# An antibody Fv against a divergent AAA domain protein

The target is a divergent AAA domain protein from Lachnospiraceae, and the sequence used here may be just one domain of it. The binding site spans a helical face, a neighboring loop and the C-terminal tail.

Target sequence: MPINADNLSKSADKVSKNADNLSAQYRLILNYVKENKKITSHQAELLLKVKQRRAREILSKMTQSGMLKKQGAYRSTIYVMNDRM

Starting antibody Fv: VH: QVQLQESGPGLVAPSQSLSITCTVSGFSLTSYHVNWVRQPPGKGLEWLGMIKSDGITYYNSALKSRLSISKDNSKSQVFLKMNSLHTDDTARYYCARIDSNGDNYWGQGTTLTVSS VL: DIVLTQSPASLSASVGETVTITCRASGNVGPFLAWYQQKQGKSPQLLVYYALVLADGVPSRFSGSGSGTQYSLKINSLQPDDFGSYYCQHSYSFPWTFGGGTKLEIK

The predicted pose of the binder on its target:
Amino acid sequence: MPINADNLSKSADKVSKNADNLSAQYRLILNYVKENKKITSHQAELLLKVKQRRAREILSKMTQSGMLKKQGAYRSTIYVMNDRM
Amino acid sequence: QVQLQESGPGLVAPSQSLSITCTVSGFSLTSYHVNWVRQPPGKGLEWLGMIKSDGITYYNSALKSRLSISKDNSKSQVFLKMNSLHTDDTARYYCARIDSNGDNYWGQGTTLTVSS
Amino acid sequence: DIVLTQSPASLSASVGETVTITCRASGNVGPFLAWYQQKQGKSPQLLVYYALVLADGVPSRFSGSGSGTQYSLKINSLQPDDFGSYYCQHSYSFPWTFGGGTKLEIK
């Protein structure tokens, strides 16, 4: 359990590394979808160890950027790789 | 398991036509796309075109007037034909399965030399 | 057509160094950008696809980054096996195109 790892000298590094952390989260999700064909917001929550709101936020950004495609509605929402071929 | 293998004439005179065959195994041509890529000696990779599982084709814009890609699903063969050959068409020609999920399989390539 | 411009065209580096190769696209290709390694006399091998995802069996010292029109391949702690040519390639739209390549040589 990290003791406030965010508030030591890592605060300045954390700001400069926010883009790096987001890339790492994207890679984890993309690897999961590669292996499992799809991901839900709950699976992303567990995979990234973040709260559900944050997981949905990340998945939404990935969908906006074209990395994922959202399918289904409401309770059946899944995210799959976006294939332009 | 999954394999692609190119076979072609090796040496062709300028102005003649090329025909190269890609024989595939371990997958069905009705389920996957196949790409053609070439590489002149000492130079980079150049995408030539694709035939999709449903038979639709796409071509390199600069070469499309000279290229034709077709296939025979029952024989597991994809064909590349190129007309009006130039010495600049000298290259190693590859067929490849390049899937959106990161599966990626290439043949060993076959060398075409265009020389008088 | 989308043109991919790789930089540098060649570089020399020593085992243990970290290098970065860049690929600039003439239009948005994200995230449909791949990196290939080609060793002399061999067929190309996929390293990275979808801009960020390592292909199976690729060591974690390789990493892809970027979005939109700007992409990079980083190789940490170069090994002797890493020397060869590297190509970026987009599958965003037809026609597909490769970058011009980067030759990575041992110093």
């Amino acid at each position: 359990m990290p003791i406030n790892a965010d508030n030591l000298s890592k605060s300045a590094d954390k700001v400069s590394k926010n883009a790096d952390n987001l890339s790492a989260q994207y890679r984890l999700i993309l690897n999961y979808v590669k292996e499992n064909k799809k991901i839900t917001s709950h699976q992303a929550e567990l995979l990234l160890k973040v709260k559900q709101r944050r997981a949905r936020e990340i998945l939404s950004k990935m969908t906006q950027s074209g990395m994922l495609k959202k399918q289904g509605a409401y309770r059946s929402t899944i995210y799959v790789m976006n294939d332009r071929m | 398991q999954v394999q692609l293998q190119e076979s072609g004439p090796g040496l062709v005179a300028p102005s003649q036509s090329l025909s190269i065959t890609c024989t595939v195994s371990g997958f069905s041509l009705t389920s996957y796309h196949v790409n053609w890529v070439r590489q002149p000696p000492g130079k980079g990779l150049e995408w030539l075109g694709m035939i999709k599982s449903d038979g639709i084709t796409y071509y390199n814009s600069a070469l499309k007037s000279r290229l034709s890609i077709s296939k025979d699903n029952s024989k597991s063969q994809v064909f590349l034909k190129m007309n009006s050959l130039h010495t600049d068409d000298t290259a190693r020609y590859y067929c490849a399965r390049i899937d959106s999920n990161g599966d990626n399989y290439w043949g060993q390539g076959t060398t075409l030399t265009v020389s008088s | 057509d989308i043109v991919l411009t790789q930089s540098p065209a060649s570089l020399s580096a020593s085992v243990g160094e970290t290098v970065t190769i860049t690929c600039r696209a003439s239009g948005n290709v994200g995230p449909f950008l791949a990196w290939y390694q080609q060793k002399q006399g061999k067929s190309p091998q996929l390293l990275v696809y979808y801009a960020l995802v390592l292909a199976d069996g690729v060591p974690s010292r390789f990493s892809g980054s970027g979005s939109g029109t700007q992409y990079s391949l980083k190789i940490n702690s170069l090994q002797p096996d890493d020397f060869g040519s590297y190509y970026c390639q987009h599958s965003y739209s037809f026609p597909w195109t490769f970058g011009g390549g980067t030759k990575l040589e041992i110093k």

All structures and binding effects described here are computed, not measured. Numbering is sequential along each chain, rather than by an antibody scheme.

Initially, the light chain lies against target Tyr26, Arg27, Leu30, Lys34, Gly66 and Met67, and both chains meet the tail between target Met81 and Met85. Each variant is made from the current lead, the best design so far.

## The light-chain loops and the target helix

Does changing light-chain Leu52 to Met and Phe94 to His affect how the antibody binds? It seems to: predicted binding improves. Met52 keeps leucine's contact with target Tyr26 and adds Leu22 and Ser23, while its backbone hydrogen bond moves from Arg27 to Ser23. His94 meets target Met85, where phenylalanine had no steady partner. Flexible methionine may fit the helix better, but the whole pose shifts, and neither replacement can be credited alone. Both are carried forward.

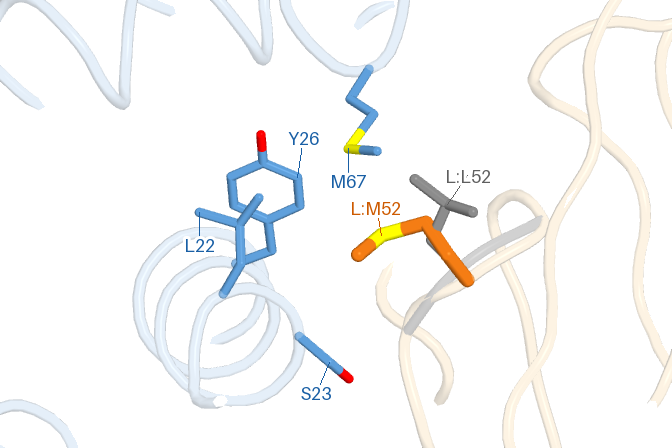
Light-chain Leu52 to Met near target Leu22, Ser23 and Tyr26, with the old side chain gray, the new one orange and target residues blue. Here and below, any dashes link polar atoms that lie close in one sampled model; the text counts only contacts that most of the models share.

What's the binding verdict on light-chain Gly30 to Glu with Val53 to Tyr? Unfavorable: much weaker predicted binding. Gly30 only grazes target Ser65, whereas Val53 rests against Tyr26 and Arg27. Tyrosine may be too large there, but the variant cannot be placed reliably, so its contacts are unknown.

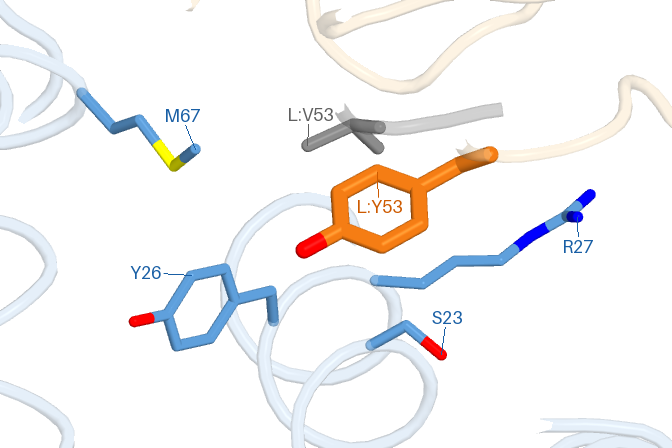
Light-chain Val53 to Tyr near target Ser23, Tyr26, Arg27 and Met67.

How would you characterise the outcome of light-chain Val53 to Thr alone? Severely impaired binding is predicted, again without a trustworthy pose. Threonine has nearly valine's shape but exchanges a methyl for a hydroxyl, which suggests that packing against target Tyr26 and Arg27 needs a nonpolar surface.

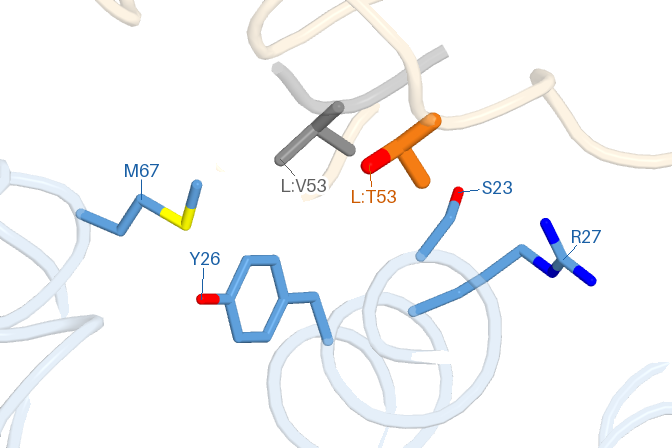
Light-chain Val53 to Thr near target Ser23, Tyr26, Arg27 and Met67.

## Loops of both chains

Would heavy-chain Tyr32 to Phe compromise the antibody's hold? Unlikely; the predicted hold stays about the same. Neither ring at this CDR-H1 position contacts the target steadily, so the hydroxyl appears dispensable here. The current lead keeps tyrosine.

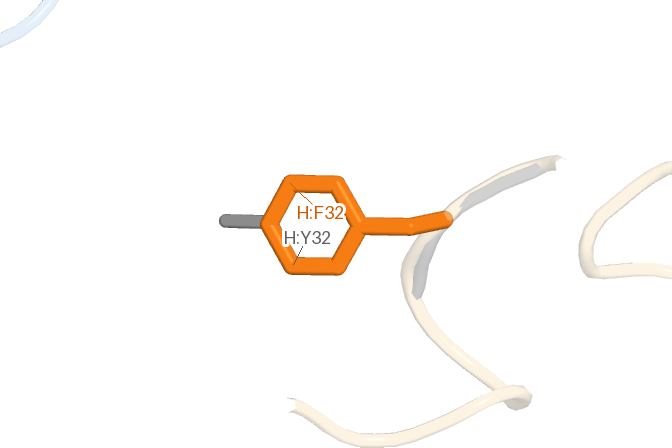
Heavy-chain Tyr32 to Phe, with no target residue close enough to draw.

Does light-chain Ser93 to Tyr affect binding? It doesn't appear to in the prediction. Neither residue at this CDR-L3 position has a steady target partner. Elsewhere, heavy-chain Ser100 gains contact with target Met85, without evident benefit, and the variant is set aside.

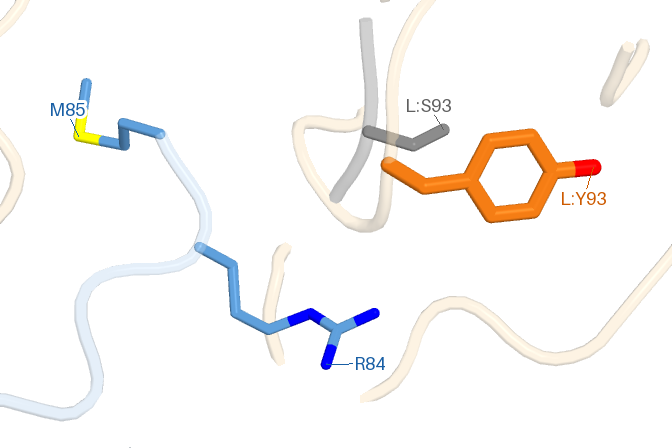
Light-chain Ser93 to Tyr near target Arg84 and Met85.

What's the verdict on light-chain Val53 to Asp with Asp56 to Phe? Unfavorable: predicted binding is far weaker, and no reliable pose emerges. These CDR-L2 replacements put a charge where valine meets target Tyr26 and Arg27, and remove the carboxylate that now pairs with Arg27. Either could hurt, though the result fits a need for a compact, nonpolar residue at position 53.

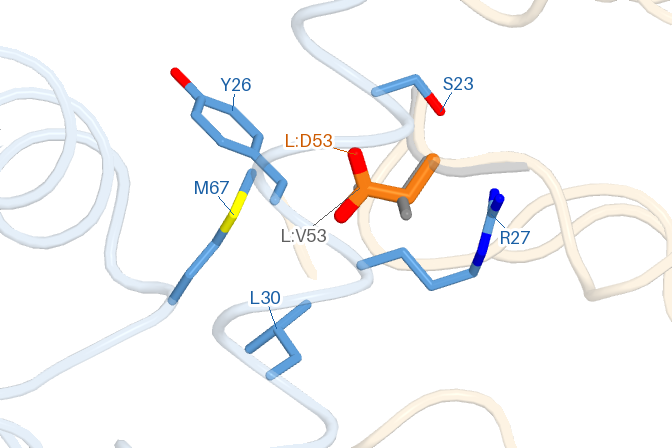
Light-chain Val53 to Asp near target Tyr26, Arg27, Leu30 and Met67.

How would you characterise the outcome of light-chain Tyr92 to Trp? Essentially unchanged binding is predicted. Both residues lie against target Arg84 and hydrogen-bond to it through their backbone, so the larger ring seems to add nothing. Tyrosine stays.

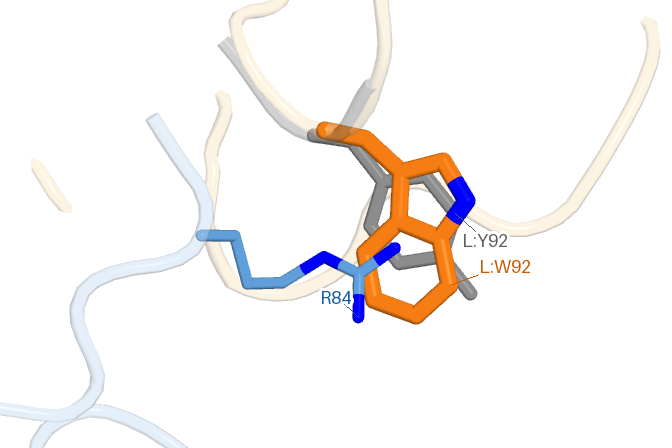
Light-chain Tyr92 to Trp beside target Arg84.

Would heavy-chain Tyr58 to Trp with light-chain Pro31 to Ala compromise the hold? Unlikely; it is predicted to tighten. Position 58, in CDR-H2, has no steady target contact before or after. In CDR-L1, Ala31 keeps proline's contact with target Ser65 but gives up Gly66, which light-chain Phe32 now meets. Removing proline may let the loop settle differently, although the two effects cannot be separated. Both replacements join the current lead.

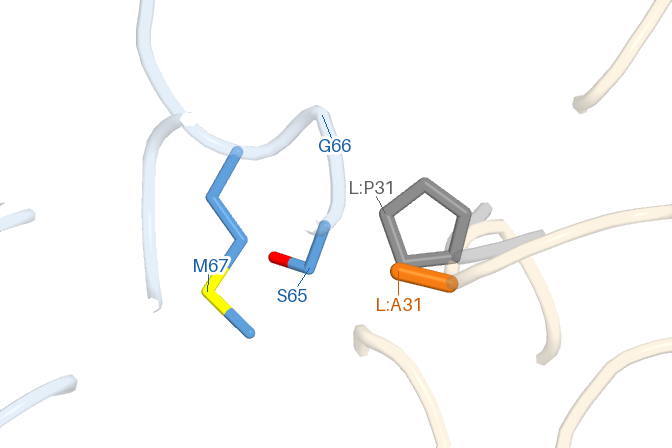
Light-chain Pro31 to Ala near target Ser65, Gly66 and Met67.

Does light-chain Asp56 to Gly affect binding? It seems to: modelled binding improves. By now Asp56 only brushes target Arg27, as does glycine, so the local contacts do not explain the gain. Light-chain Val53 newly reaches target Met67, perhaps because glycine loosens the loop. Gly56 is kept.

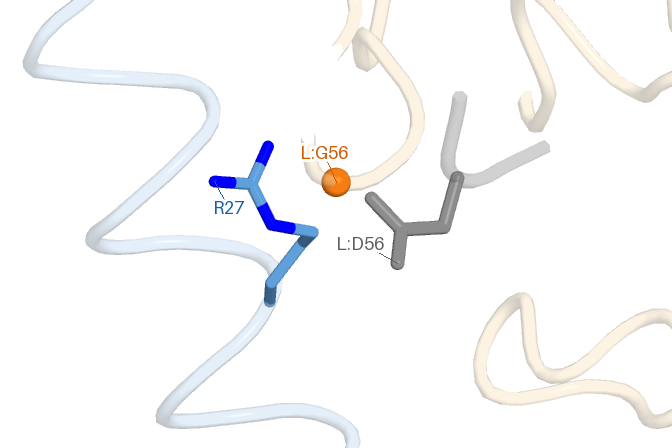
Light-chain Asp56 to Gly beside target Arg27.

## CDR-H3, the helix and the target's tail

What's the verdict on heavy-chain Arg97 to Glu? Unfavorable: weaker predicted binding. Arg97 sits near the similarly positive target Lys34, yet glutamate forms no steady contact in its place. Heavy-chain Asn101 trades its contacts with target Leu30 and Asn31 for new ones with Lys34 and Met81, and light-chain Trp96 loses Met85. The arginine may help shape CDR-H3, and it stays.

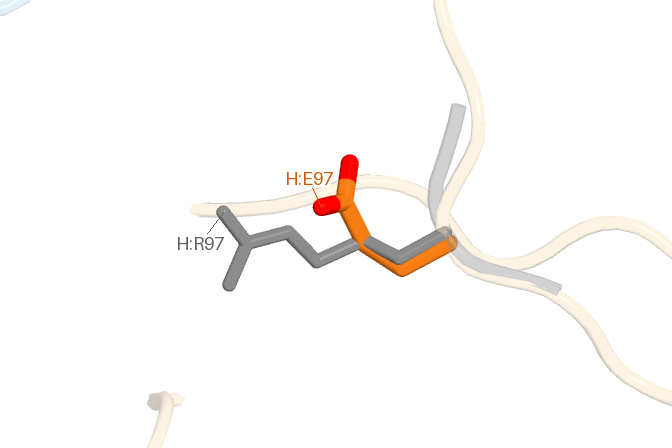
Heavy-chain Arg97 to Glu, with no target residue close enough to draw.

How would you characterise the outcome of heavy-chain Asn101 to Leu with light-chain Trp96 to Phe? Greatly impaired binding is predicted. Asn101 lies against target Leu30 and Lys34 and hydrogen-bonds to Asn31 and Lys34. Leucine, whose side chain cannot form such bonds, meets Met81 and Asp83 instead. Phe96 retains tryptophan's contact with target Met85, so losing the asparagine is the likelier cause, though unproven.

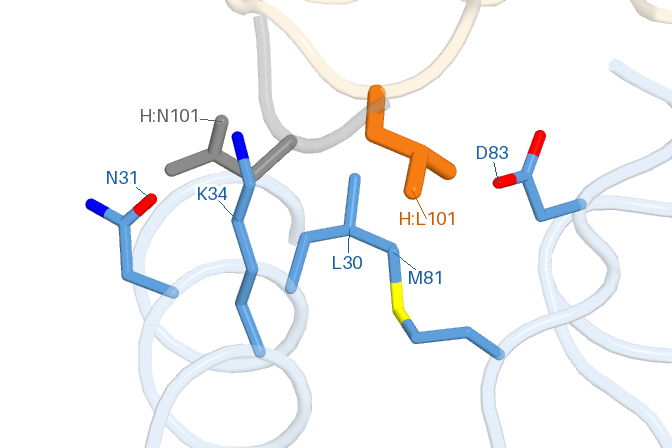
Heavy-chain Asn101 to Leu near target Leu30, Asn31, Lys34, Met81 and Asp83.

Would light-chain Tyr92 to Asn compromise the hold? Unlikely; the computed hold is about the same. Tyrosine's packing and backbone hydrogen bond with target Arg84 dwindle to a glancing contact, suggesting that they contribute little. The current lead is unchanged.

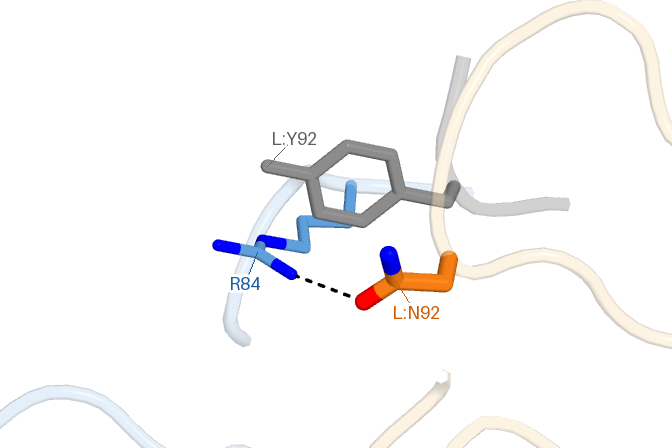
Light-chain Tyr92 to Asn beside target Arg84.

Does heavy-chain Asn101 to Val with light-chain Phe32 to Gln affect binding? It seems to: predicted binding weakens sharply. Valine touches target Leu30, Lys34 and Met81 but lacks asparagine's hydrogen bonds. Gln32 merely skims target Arg84, where phenylalanine lay against both Asn82 and Arg84, and light-chain Tyr92 loses its backbone bond to Arg84. Either loss, at the helix or the tail, could be responsible.

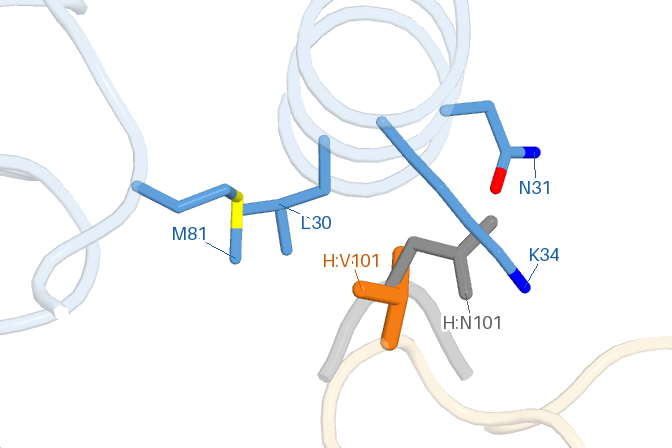
Heavy-chain Asn101 to Val near target Leu30, Asn31, Lys34 and Met81.

What's the verdict on heavy-chain Ser100 to Tyr? Favorable: stronger predicted binding. Serine touches only target Met85, whereas tyrosine lies against Lys34 and Met81 and hydrogen-bonds to the Lys34 backbone. Its ring plausibly covers the nonpolar parts of those side chains while its hydroxyl reaches a polar partner. Tyr100 enters the current lead.

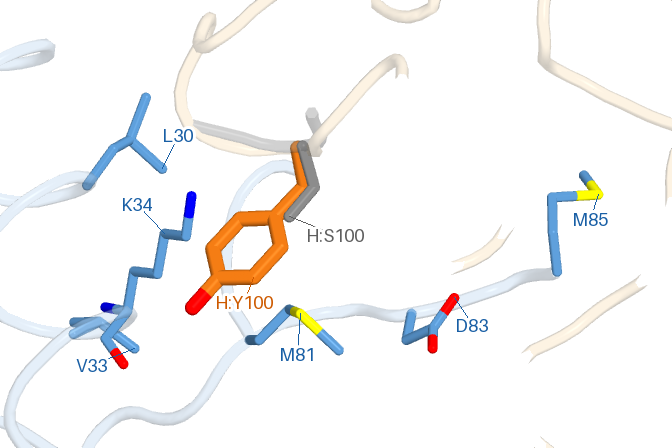
Heavy-chain Ser100 to Tyr near target Lys34, Met81 and Met85.

How would you characterise the outcome of heavy-chain Gly102 to Ile? Strongly impaired binding is predicted. Glycine has no steady target contact, while isoleucine meets Leu30, Lys34 and Met81. However, heavy-chain Tyr100 loses its packing and hydrogen bond with target Lys34, and heavy-chain Tyr32 loses a contact it has by now made there. The added bulk appears to displace more useful neighbors.

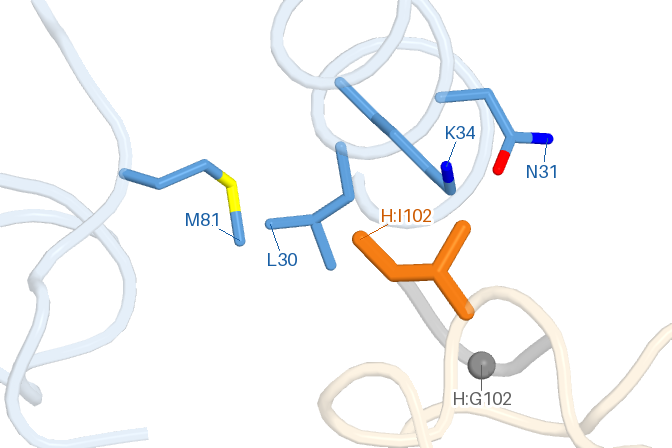
Heavy-chain Gly102 to Ile near target Leu30, Asn31, Lys34 and Met81.

Would heavy-chain Asn101 to Gln together with Gly102 to Ile compromise the hold? Yes, the prediction is a much looser hold. Glutamine keeps an amide but none of asparagine's steady contacts. Ile102 touches target Lys34, and heavy-chain Tyr100 again loses its grip there. Because isoleucine is damaging alone, glutamine's share is uncertain.

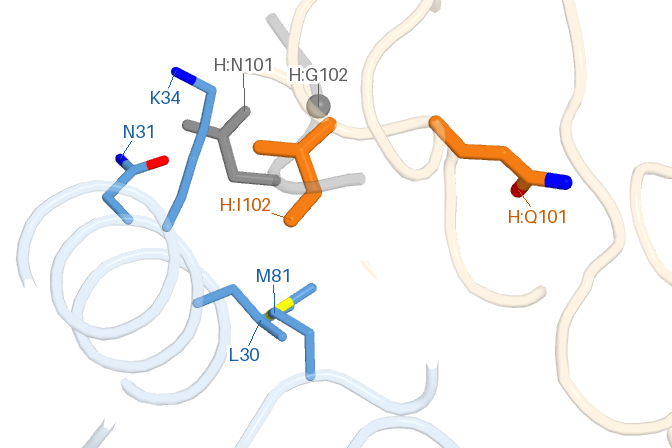
Heavy-chain Asn101 to Gln and Gly102 to Ile near target Leu30, Asn31, Lys34 and Met81.

## The light chain beside target Arg27 and Arg84

Does light-chain Phe32 to Glu with Tyr49 to Phe affect binding? It seems to: predicted binding improves. Glu32 gives up target Gly66 but stays against Arg84 and adds a salt bridge to it. In the framework, Phe49 keeps target Leu30 and gains Arg27. Elsewhere, light-chain Val53 and Ser60 gain contacts while Ala31, Tyr50 and Met52 lose some. Charge pairing and ring packing may both help, and both replacements are kept.

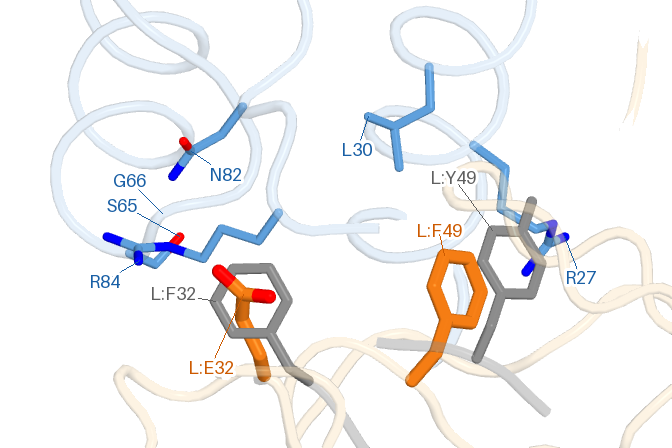
Light-chain Phe32 to Glu and Tyr49 to Phe near target Arg27, Leu30, Gly66 and Arg84.

What's the verdict on light-chain Gly30 to Glu with Gly56 to Ala? Indifferent: no real change is predicted. The glycines only graze target Ser65 and Arg27, respectively. Glu30 forms a salt bridge with target Arg84 and Ala56 rests on Arg27, while light-chain Ser60 loses its packing against Asp20. With light-chain Glu32 already paired to Arg84, another carboxylate may be redundant. Neither replacement is kept.

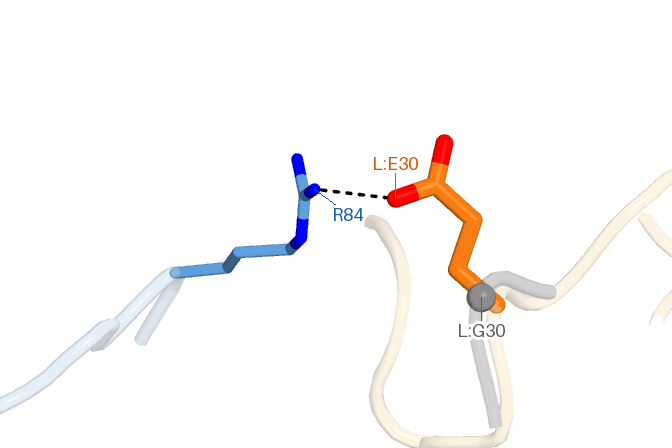
Light-chain Gly30 to Glu beside target Arg84.

## The whole interface

The best design is predicted to bind far better than the start. It carries heavy-chain Tyr58 to Trp and Ser100 to Tyr, with light-chain Pro31 to Ala, Phe32 to Glu, Tyr49 to Phe, Leu52 to Met, Asp56 to Gly and Phe94 to His.

Its sequence: VH: QVQLQESGPGLVAPSQSLSITCTVSGFSLTSYHVNWVRQPPGKGLEWLGMIKSDGITWYNSALKSRLSISKDNSKSQVFLKMNSLHTDDTARYYCARIDYNGDNYWGQGTTLTVSS VL: DIVLTQSPASLSASVGETVTITCRASGNVGAELAWYQQKQGKSPQLLVFYAMVLAGGVPSRFSGSGSGTQYSLKINSLQPDDFGSYYCQHSYSHPWTFGGGTKLEIK

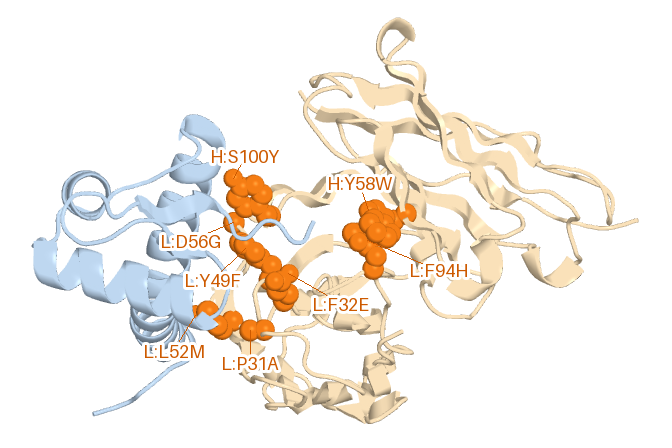
The final complex, with the target pale blue, the binder pale orange and side chains that differ from the start as orange spheres.

Along the target helix from Ser23 to Leu30, the predictions favor nonpolar light-chain residues, most clearly a compact valine at 53. Met52 and Phe49 also fit there, though each arrives with another replacement. Nearby, Gly56 is favored over aspartate.

Around target Asn31 and Lys34, they favor a CDR-H3 that combines packing with hydrogen bonds: a long aromatic Tyr100, a short polar Asn101 and a small Gly102 that leaves them room. Heavy-chain Asp99 and Asp103 complement the lysine's charge. At the tail, the favored design pairs acidic light-chain Glu32 with target Arg84 and sets aromatic rings against Met85, while light-chain position 92 tolerates quite different side chains.

The predictions argue against polar or bulky residues at light-chain 53, bulk at heavy-chain 102 and charge reversal at heavy-chain 97. Replacing heavy-chain Asn101 also looks risky, although it is never tested alone. An added contact seems to be of little use when it costs the packing and hydrogen bonds already made around target Asn31 and Lys34.